Designing a minibinder against LptE

The target is LptE, a lipoprotein of Gammaproteobacteria that helps assemble lipopolysaccharide in the outer membrane. Its site is a largely helical surface bordered by loops.

Target sequence: MNHVTRYGKCELSVKRVHRNLFLWGLLFSLLTACGFQFRGHCVFSLPIQTLSLESKQPDNSFSKALKQALEAAGVHVSSNTTAPVRLQILSQQFTRTMTSLGNAGQTTTYLLTYAISFQVIDCHHHVLLAPQPIQATRTFSMTSNQLLGDLNTENDLSDRMQQDVIQQLLIRLASKKLHQQLRYSTCSP

Starting binder, 67 residues: SEEEAILRRITTILEKLQKSDLSYEVKKDILRQIIEILERMGGEEAEELYDIAHVLLALAEYFERNQ

Folding the sequences together gives this model.
């Protein structure tokens, strides 16, 4: 082994090895350059470990999907009204609004909107998050001679809009405001 | 401050990721990089963004499995 030969190999022509070493070196350098602060063995968790999900339509697809998403994010969804946190879905609406009219064989355009309103209260009915809306919107185009394909596309958009609303809701549950309000709650988990 | 500017950039990236049509694999990769950056930062805002990034990562994994 020559030290020059090893460096020369890295300098001369093994560009694939140099590229990989450069990428790993850059990544490692970013890790050390930011100053090292351990967060310890912090397992991620929302500030809420257990909640009660309350909806006027608890068996609809949104409520089921929301429950599953909460559980995937590490939140236990309880049916017990004594839960320290109660997530209430106050309203839920899907609308389809025509934005341009197509003639026969031409495209008609729609605005799809999926909107909910929710609040978060504690076991004593104190408001932790005031009622607030969440919505997702998509544009959708329909051609009169492709109805079955257009319906499948609308169903795919609807599913993605539901996922978007659920994602926004969980972000609101991770908010600093809710975390601070929970510190003042007298409810025990 | 420089830390506040980094946190503002991360906030913007997270907001754009939520609305993007990127694949779940690309979203997960970006989110993992953001989490690594946030792990090295202290402060209440960095902790909030860390939790949000983890929520987004968990949801991306869940939605990918349940397509």
């Amino acid at each position: 082994m020559n030290h020059v030969t090893r460096y020369g190999k890295c300098e001369l022509s093994v560009k694939r090895v140099h590229r990989n070493l450069f990428l790993w070196g850059l990544l490692f350098s970013l890790l050390t350059a930011c100053g090292f602060q351990f967060r310890g063995h912090c397992v991620f968790s929302l500030p809420i470990q257990t909640l009660s999900l309350e909806s006027k339509q608890p068996d609809n697809s949104f409520s089921k999907a929301l429950k599953q998403a909460l559980e995937a994010a590490g939140v236990h969804v309880s049916s017990n009204t004594t839960a320290p946190v109660r997530l209430q879905i106050l309203s839920q609406q899907f609308t389809r609004t025509m934005t341009s009219l197509g003639n026969a064989g031409q495209t008609t355009t729609y605005l799809l909107t999926y909107a909910i309103s929710f609040q978060v209260i504690d076991c004593h009915h104190h408001v932790l998050l005031a009622p607030q809306p969440i919505q997702a919107t998509r544009t959708f185009s329909m051609t009169s001679n492709q109805l079955l394909g257009d319906l499948n596309t609308e169903n795919d958009l609807s599913d993605r809009m539901q996922q978007d609303v659920i994602q926004q809701l969980l972000i609101r549950l991770a908010s600093k405001k809710l975390h601070q309000q929970l510190r003042y709650s007298t409810c025990s988990p | 401050s420089e830390e506040e500017a980094i946190l503002r950039r991360i906030t913007t990236i997270l907001e754009k990721l939520q609305k993007s049509d990127l694949s779940y694999e690309v979203k997960k990769d970006i989110l993992r990089q953001i989490i690594e950056i946030l792990e090295r930062m202290g402060g209440e805002e960095a902790e909030e963004l860390y939790d949000i990034a983890h929520v987004l990562l968990a949801l991306a994994e869940y939605f990918e499995r349940n397509q």

The binder's third helix lies across hydrophobic target residues, including F44, L46, A69, L170 and I171, with polar ones such as Q68, Q163 and K176 around them. Every structure and every change in binding described here is a computed prediction, not a measurement. Each step makes its replacements in the binder, starting from the best design so far, and is judged against that design.

1. Q: Tell me if T11->K compromises binding.
A: It doesn't; it is predicted to strengthen it. Neither threonine nor the longer, positively charged lysine keeps a steady contact with the target from this spot in the first helix. The binder shifts on the site, but no direct interaction explains the gain. K11 is carried forward.

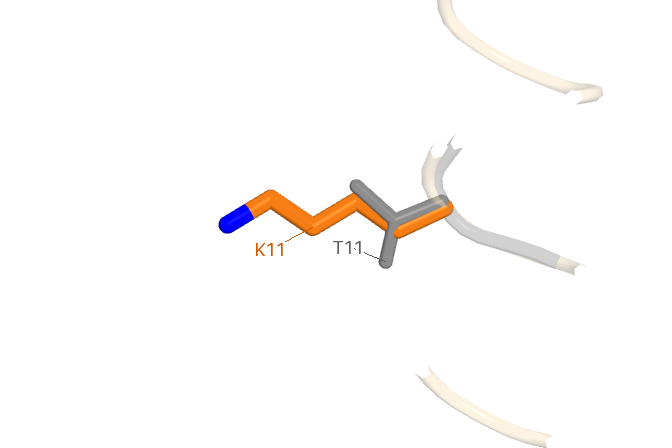
T11->K, with the old binder laid onto the new pose, the old side chain gray and the new orange; target residues, otherwise blue, are too distant to draw. Each close-up shows one of several predicted models, with close polar atoms joined by dashes; the description keeps to bonds found in a majority of the models.

2. Q: If K16->I were made, would binding to the target suffer?
A: Yes, predicted binding would suffer. This first-helix position trades a charge for a branched hydrocarbon, and neither side chain engages the target. The cost may lie within the binder, though the contacts cannot tell us. K16 stays.

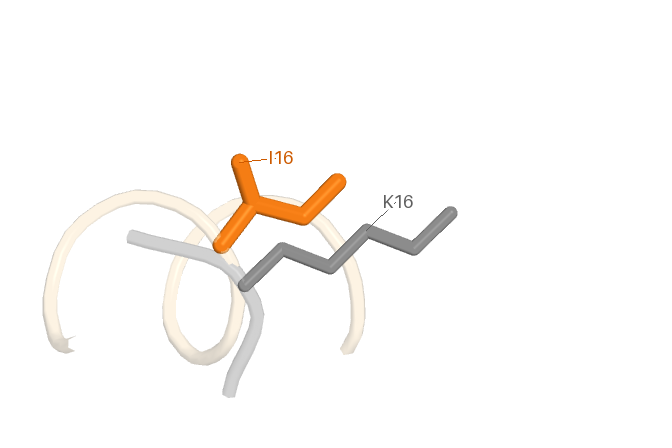
K16->I, with no target residue near enough to draw.

3. Q: What happens to binding when the binder carries F63->H?
A: Binding is expected to deteriorate. Near the end of the third helix, F63 now rests against target Q163 and I166, while the smaller, more polar histidine reaches only Q163. The binder shifts: its Y50 gains a hydrogen bond to the target's C42 backbone, and its A58 meets target A73. However, binder Y24 loses its hydrogen bond to target Q163, and binder L56 and Y62 leave target I171 and A69, respectively. The new contacts apparently fail to compensate, and F63 stays.

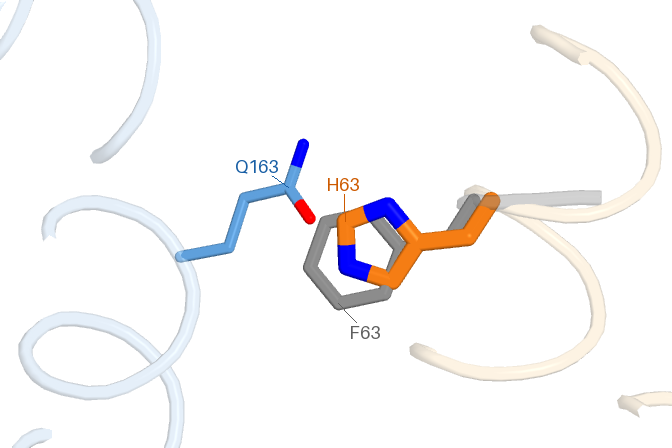
F63->H beside target Q163, with the old binder laid onto the new pose.

4. Q: Tell me if F63->T compromises binding.
A: Yes, predicted binding is severely compromised. With threonine in place of the ring that lies on target Q163 and I166, the binder can no longer be placed reliably. A short, branched, polar side chain plausibly leaves too much of that surface uncovered. The replacement is dropped.

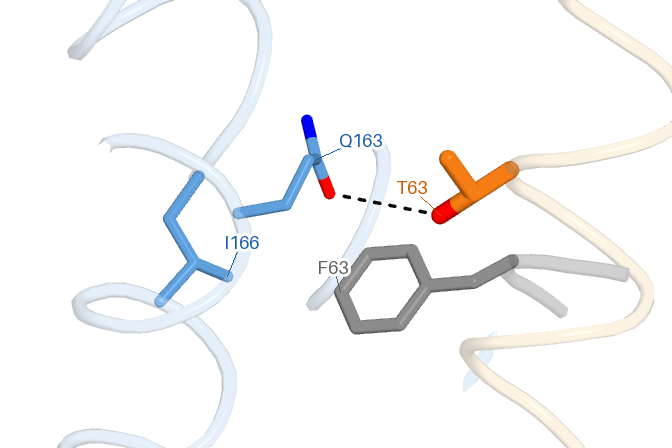
F63->T, with target Q163 and I166.

5. Q: If F63->L were made, would binding suffer?
A: Yes, modelled binding would suffer greatly. Leucine is hydrophobic, yet the binder's placement is again uncertain. Since histidine costs less than either leucine or threonine, the surface at target Q163 and I166 seems to prefer a flat ring over hydrophobicity alone. F63 is retained.

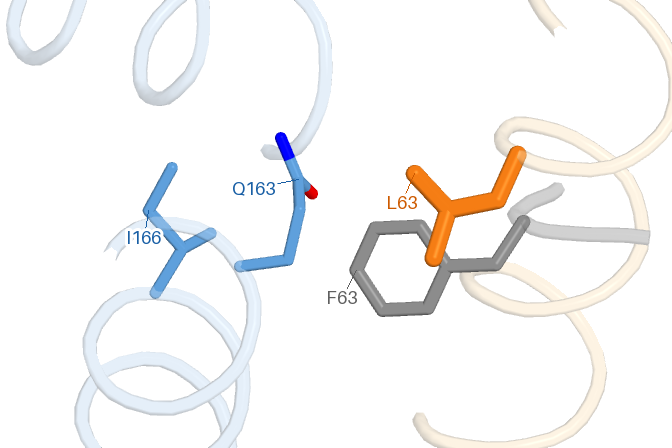
F63->L, with target Q163 and I166.

6. Q: What happens to binding when the binder carries E48->T?
A: Predicted binding deteriorates sharply. Early in the third helix, E48 lies along target S175 and K176 and hydrogen-bonds to the K176 backbone. With threonine, no dependable arrangement of the complex emerges. It is probably too short to reach that backbone, and it is also less suited to a helix. E48 stays.

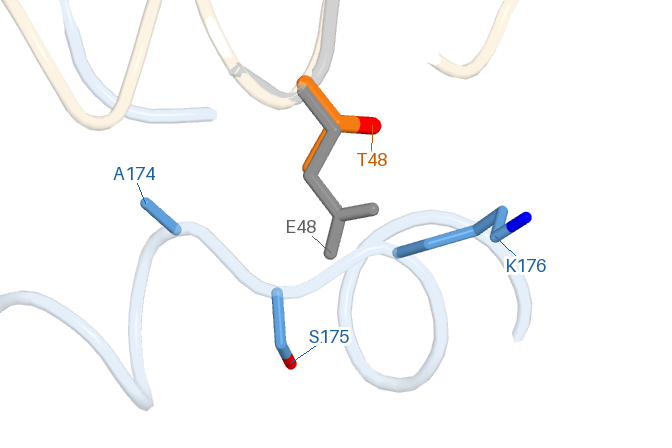
E48->T laid onto the earlier design's pose, near target A174, S175 and K176.

7. Q: Tell me if D51->N/F63->Y compromises binding.
A: It doesn't; computed binding strengthens. In the third helix, position 51 loses its negative charge and still touches target F44. Tyrosine preserves an aromatic ring at 63, contacting target Q163 but no longer I166. The binder resettles, its L56 leaving target I171 and its Y62 leaving target A69. These contacts do not explain the gain, and neither replacement can be credited alone. Both are carried forward.

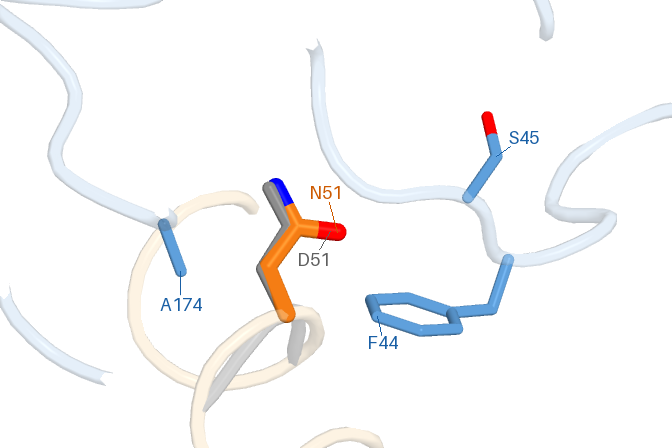
D51->N near target F44, S45 and A174, with the old binder laid onto the new pose.

8. Q: If Y50->W/I52->V were made, would binding suffer?
A: Yes, it is predicted to suffer. On the third helix, Y50 only grazes target F44, whereas the larger tryptophan leans against it. Valine keeps isoleucine's contact with target I171, with one carbon fewer. The binder moves, and either the added bulk or the thinner packing could be responsible. Neither replacement is kept.

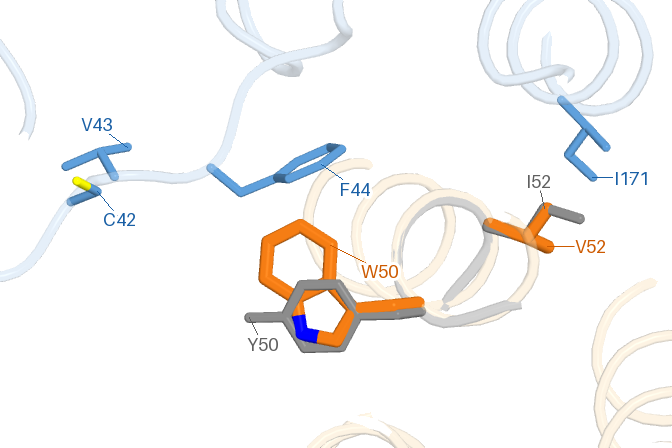
Y50->W/I52->V, with target C42, V43, F44 and I171.

9. Q: What happens to binding when the binder carries I34->L?
A: Binding is expected to improve. Position 34, in the second helix, has no lasting target contact before or after. Leucine generally suits helices better than isoleucine, so it may steady the binder's fold, but that is an inference. L34 is carried forward.

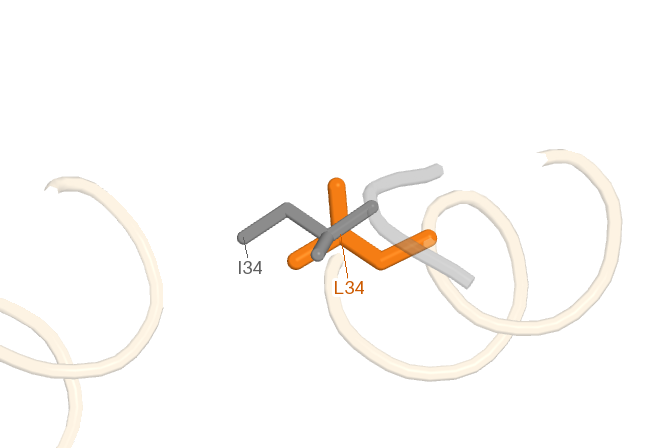
I34->L, with no target residue close enough to show.

10. Q: Tell me if Y62->L compromises binding.
A: No, it strengthens predicted binding. Late in the third helix, Y62 hydrogen-bonds to target Q68 and sits against Q68 and A72. Leucine gives up the hydrogen bond, keeps both packing contacts and adds target A69. Elsewhere, binder E44 comes to rest on target K176. A compact hydrocarbon may fit this alanine-rich surface well enough to outweigh a polar bond. L62 is adopted.

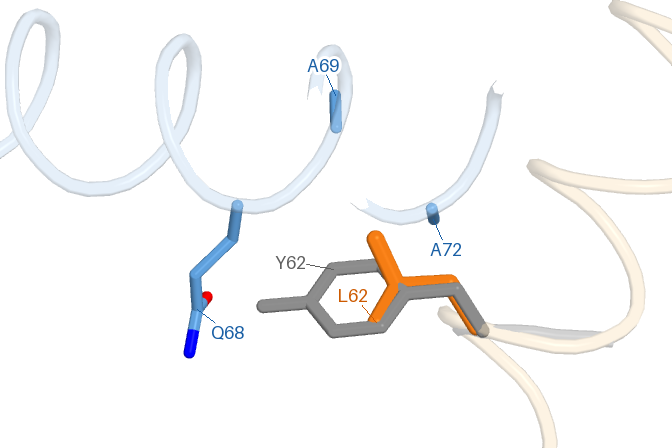
Y62->L beside target Q68, A69 and A72, with the old binder laid onto the new pose.

11. Q: If E39->W were made, would binding suffer?
A: Yes, computed binding would suffer. Neither residue holds a contact with the target from this second-helix position, so the interface offers no clear reason. Exchanging a water-friendly charge for a large ring with no steady partner may be unfavorable in itself. E39 stays.

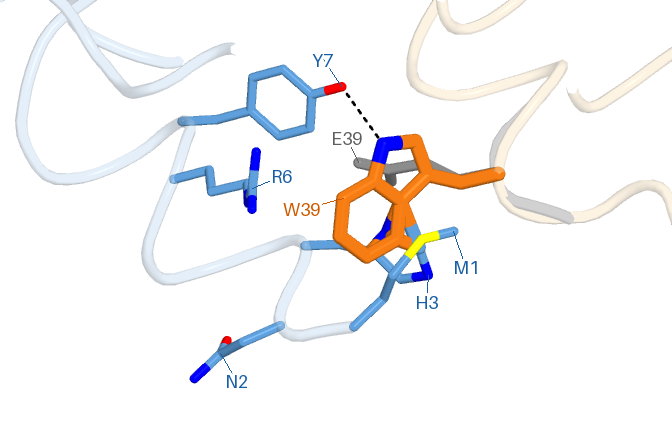
E39->W, with target M1, N2, H3, R6 and Y7 and the old binder laid onto the new pose.

12. Q: What happens to binding when the binder carries L59->S?
A: Modelled binding deteriorates drastically. From the third helix, L59 nestles among target A69, Q167 and L170, at the heart of the site. The serine variant cannot be positioned with confidence. Its small, polar side chain probably leaves a gap where hydrophobic packing is needed. L59 remains.

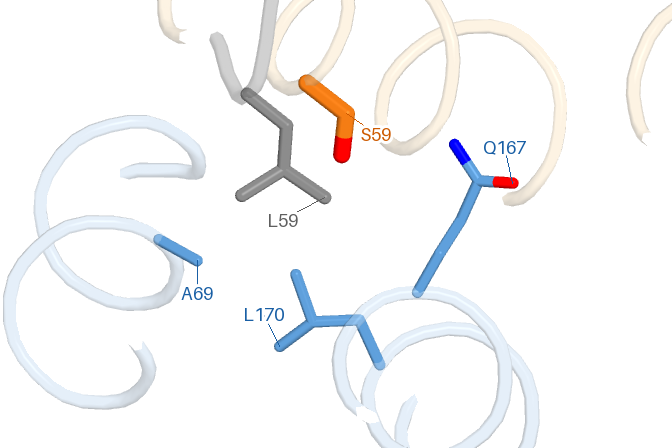
L59->S, with target A69, Q167 and L170.

13. Q: Tell me if H54->L compromises binding.
A: No, predicted binding is about the same. In the best design so far, H54 of the third helix has no consistent target partner. Leucine reaches target F44, but the binder shifts and its E44 comes away from target K176. Gain and loss may cancel, so a new hydrophobic contact need not bring an advantage. The replacement is not kept.

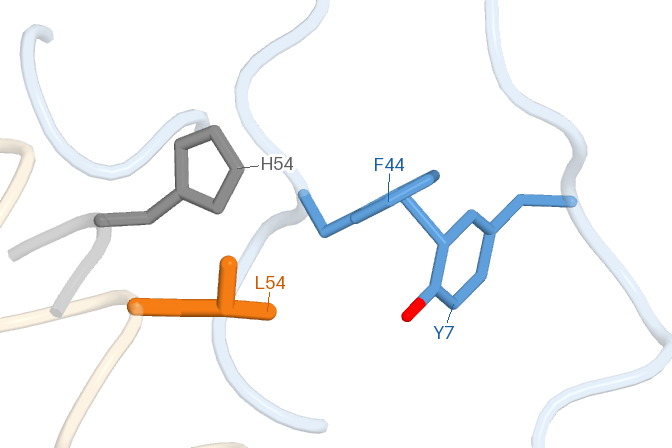
H54->L, with target Y7 and F44.

14. Q: If L59->M were made, would binding suffer?
A: Yes, it is predicted to suffer badly. Methionine keeps leucine's contacts with target Q167 and L170 but exchanges A69 for I166, while binder V55 gains contact with target F44. Taken with the serine result, this suggests that leucine's branched shape, bridging two target helices, matters along with its hydrophobicity. L59 stays.

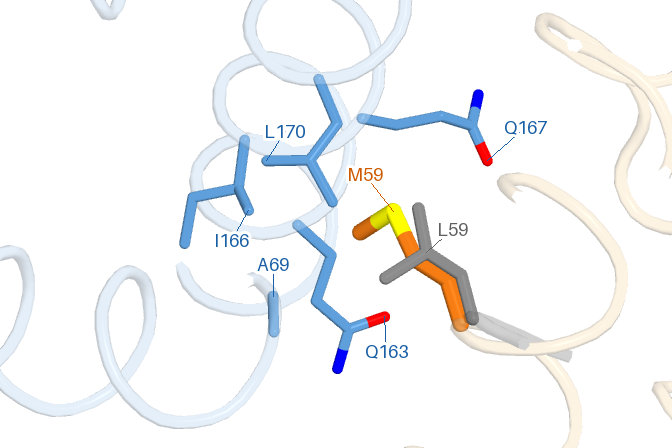
L59->M among target A69, Q163, I166, Q167 and L170.

15. Q: What happens to binding when the binder carries H54->G?
A: Binding is predicted to improve. Histidine has no stable hold on the target, glycine merely brushes target F44, and binder E44 loses its packing against target K176. These contacts do not account for the gain, and glycine usually destabilizes helices. Removing bulk may let the helix sit more comfortably beside the target's loop. G54 is carried forward.

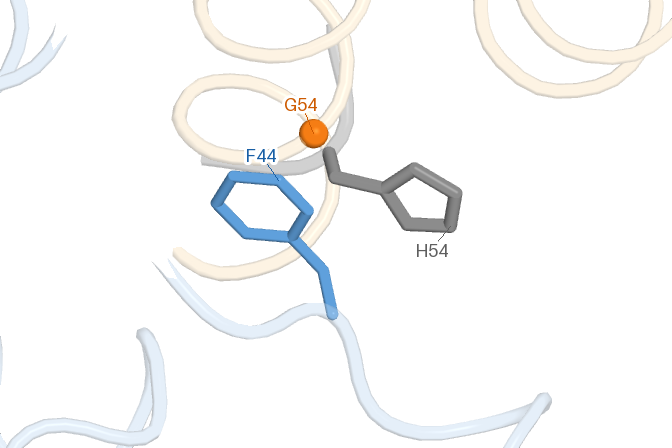
H54->G beside target F44.

16. Q: Tell me if L38->I/G54->E compromises binding.
A: Yes, computed binding is heavily compromised. In the second helix, L38 has a faint contact with target M1 that isoleucine lacks. Glutamate at 54 presses on target S45, where glycine only skims F44. The binder shifts, and its Y50 parts from target F44. A charged side chain may disturb the fit along this loop, but the two replacements' effects cannot be separated. Both are discarded.

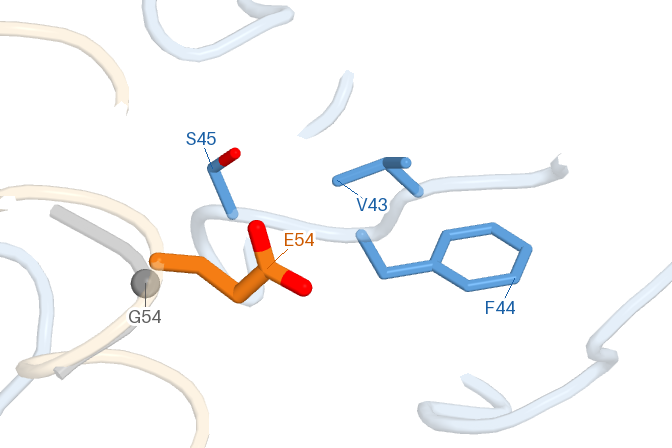
G54->E, with target V43, F44 and S45.

The overall best design comes from step 15 and carries T11->K/I34->L/D51->N/H54->G/Y62->L/F63->Y. It is predicted to bind far better than the starting design, and its interface is modelled with confidence.

Final sequence: SEEEAILRRIKTILEKLQKSDLSYEVKKDILRQLIEILERMGGEEAEELYNIAGVLLALAELYERNQ

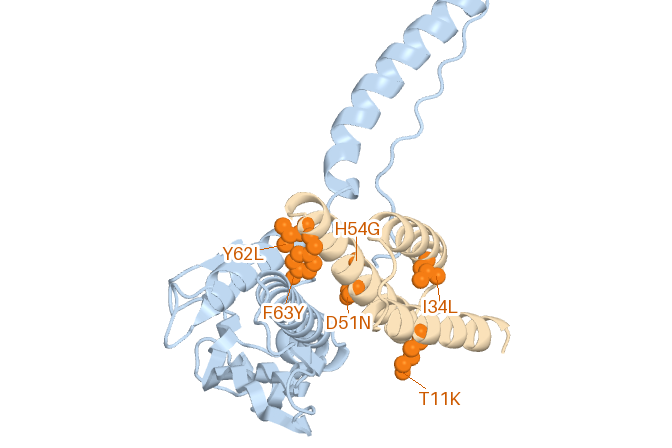
The final complex, with the target pale blue, the binder pale orange and side chains that differ from the start as orange spheres.

What does this target want from a binder? The predictions favor a helix with a closely fitted hydrophobic face: leucine at 59 against target A69, Q167 and L170, leucine at 62 over target Q68, A69 and A72, and a phenylalanine or tyrosine ring at 63 beside target Q163. Binder Y50, I52, V55 and L56 complete that face, although none is tested alone. At the helix's other end, the predictions favor glutamate at 48, reaching the target's K176 backbone. They also prefer glycine at 54 and, away from the interface, binder K11 and L34.

The predictions argue most strongly against serine or methionine at 59, threonine or leucine at 63, threonine at 48, and isoleucine at 38 paired with glutamate at 54. They also disfavor histidine at 63, tryptophan at 50 paired with valine at 52, and the hydrophobic replacements tried for the binder's charged K16 and E39.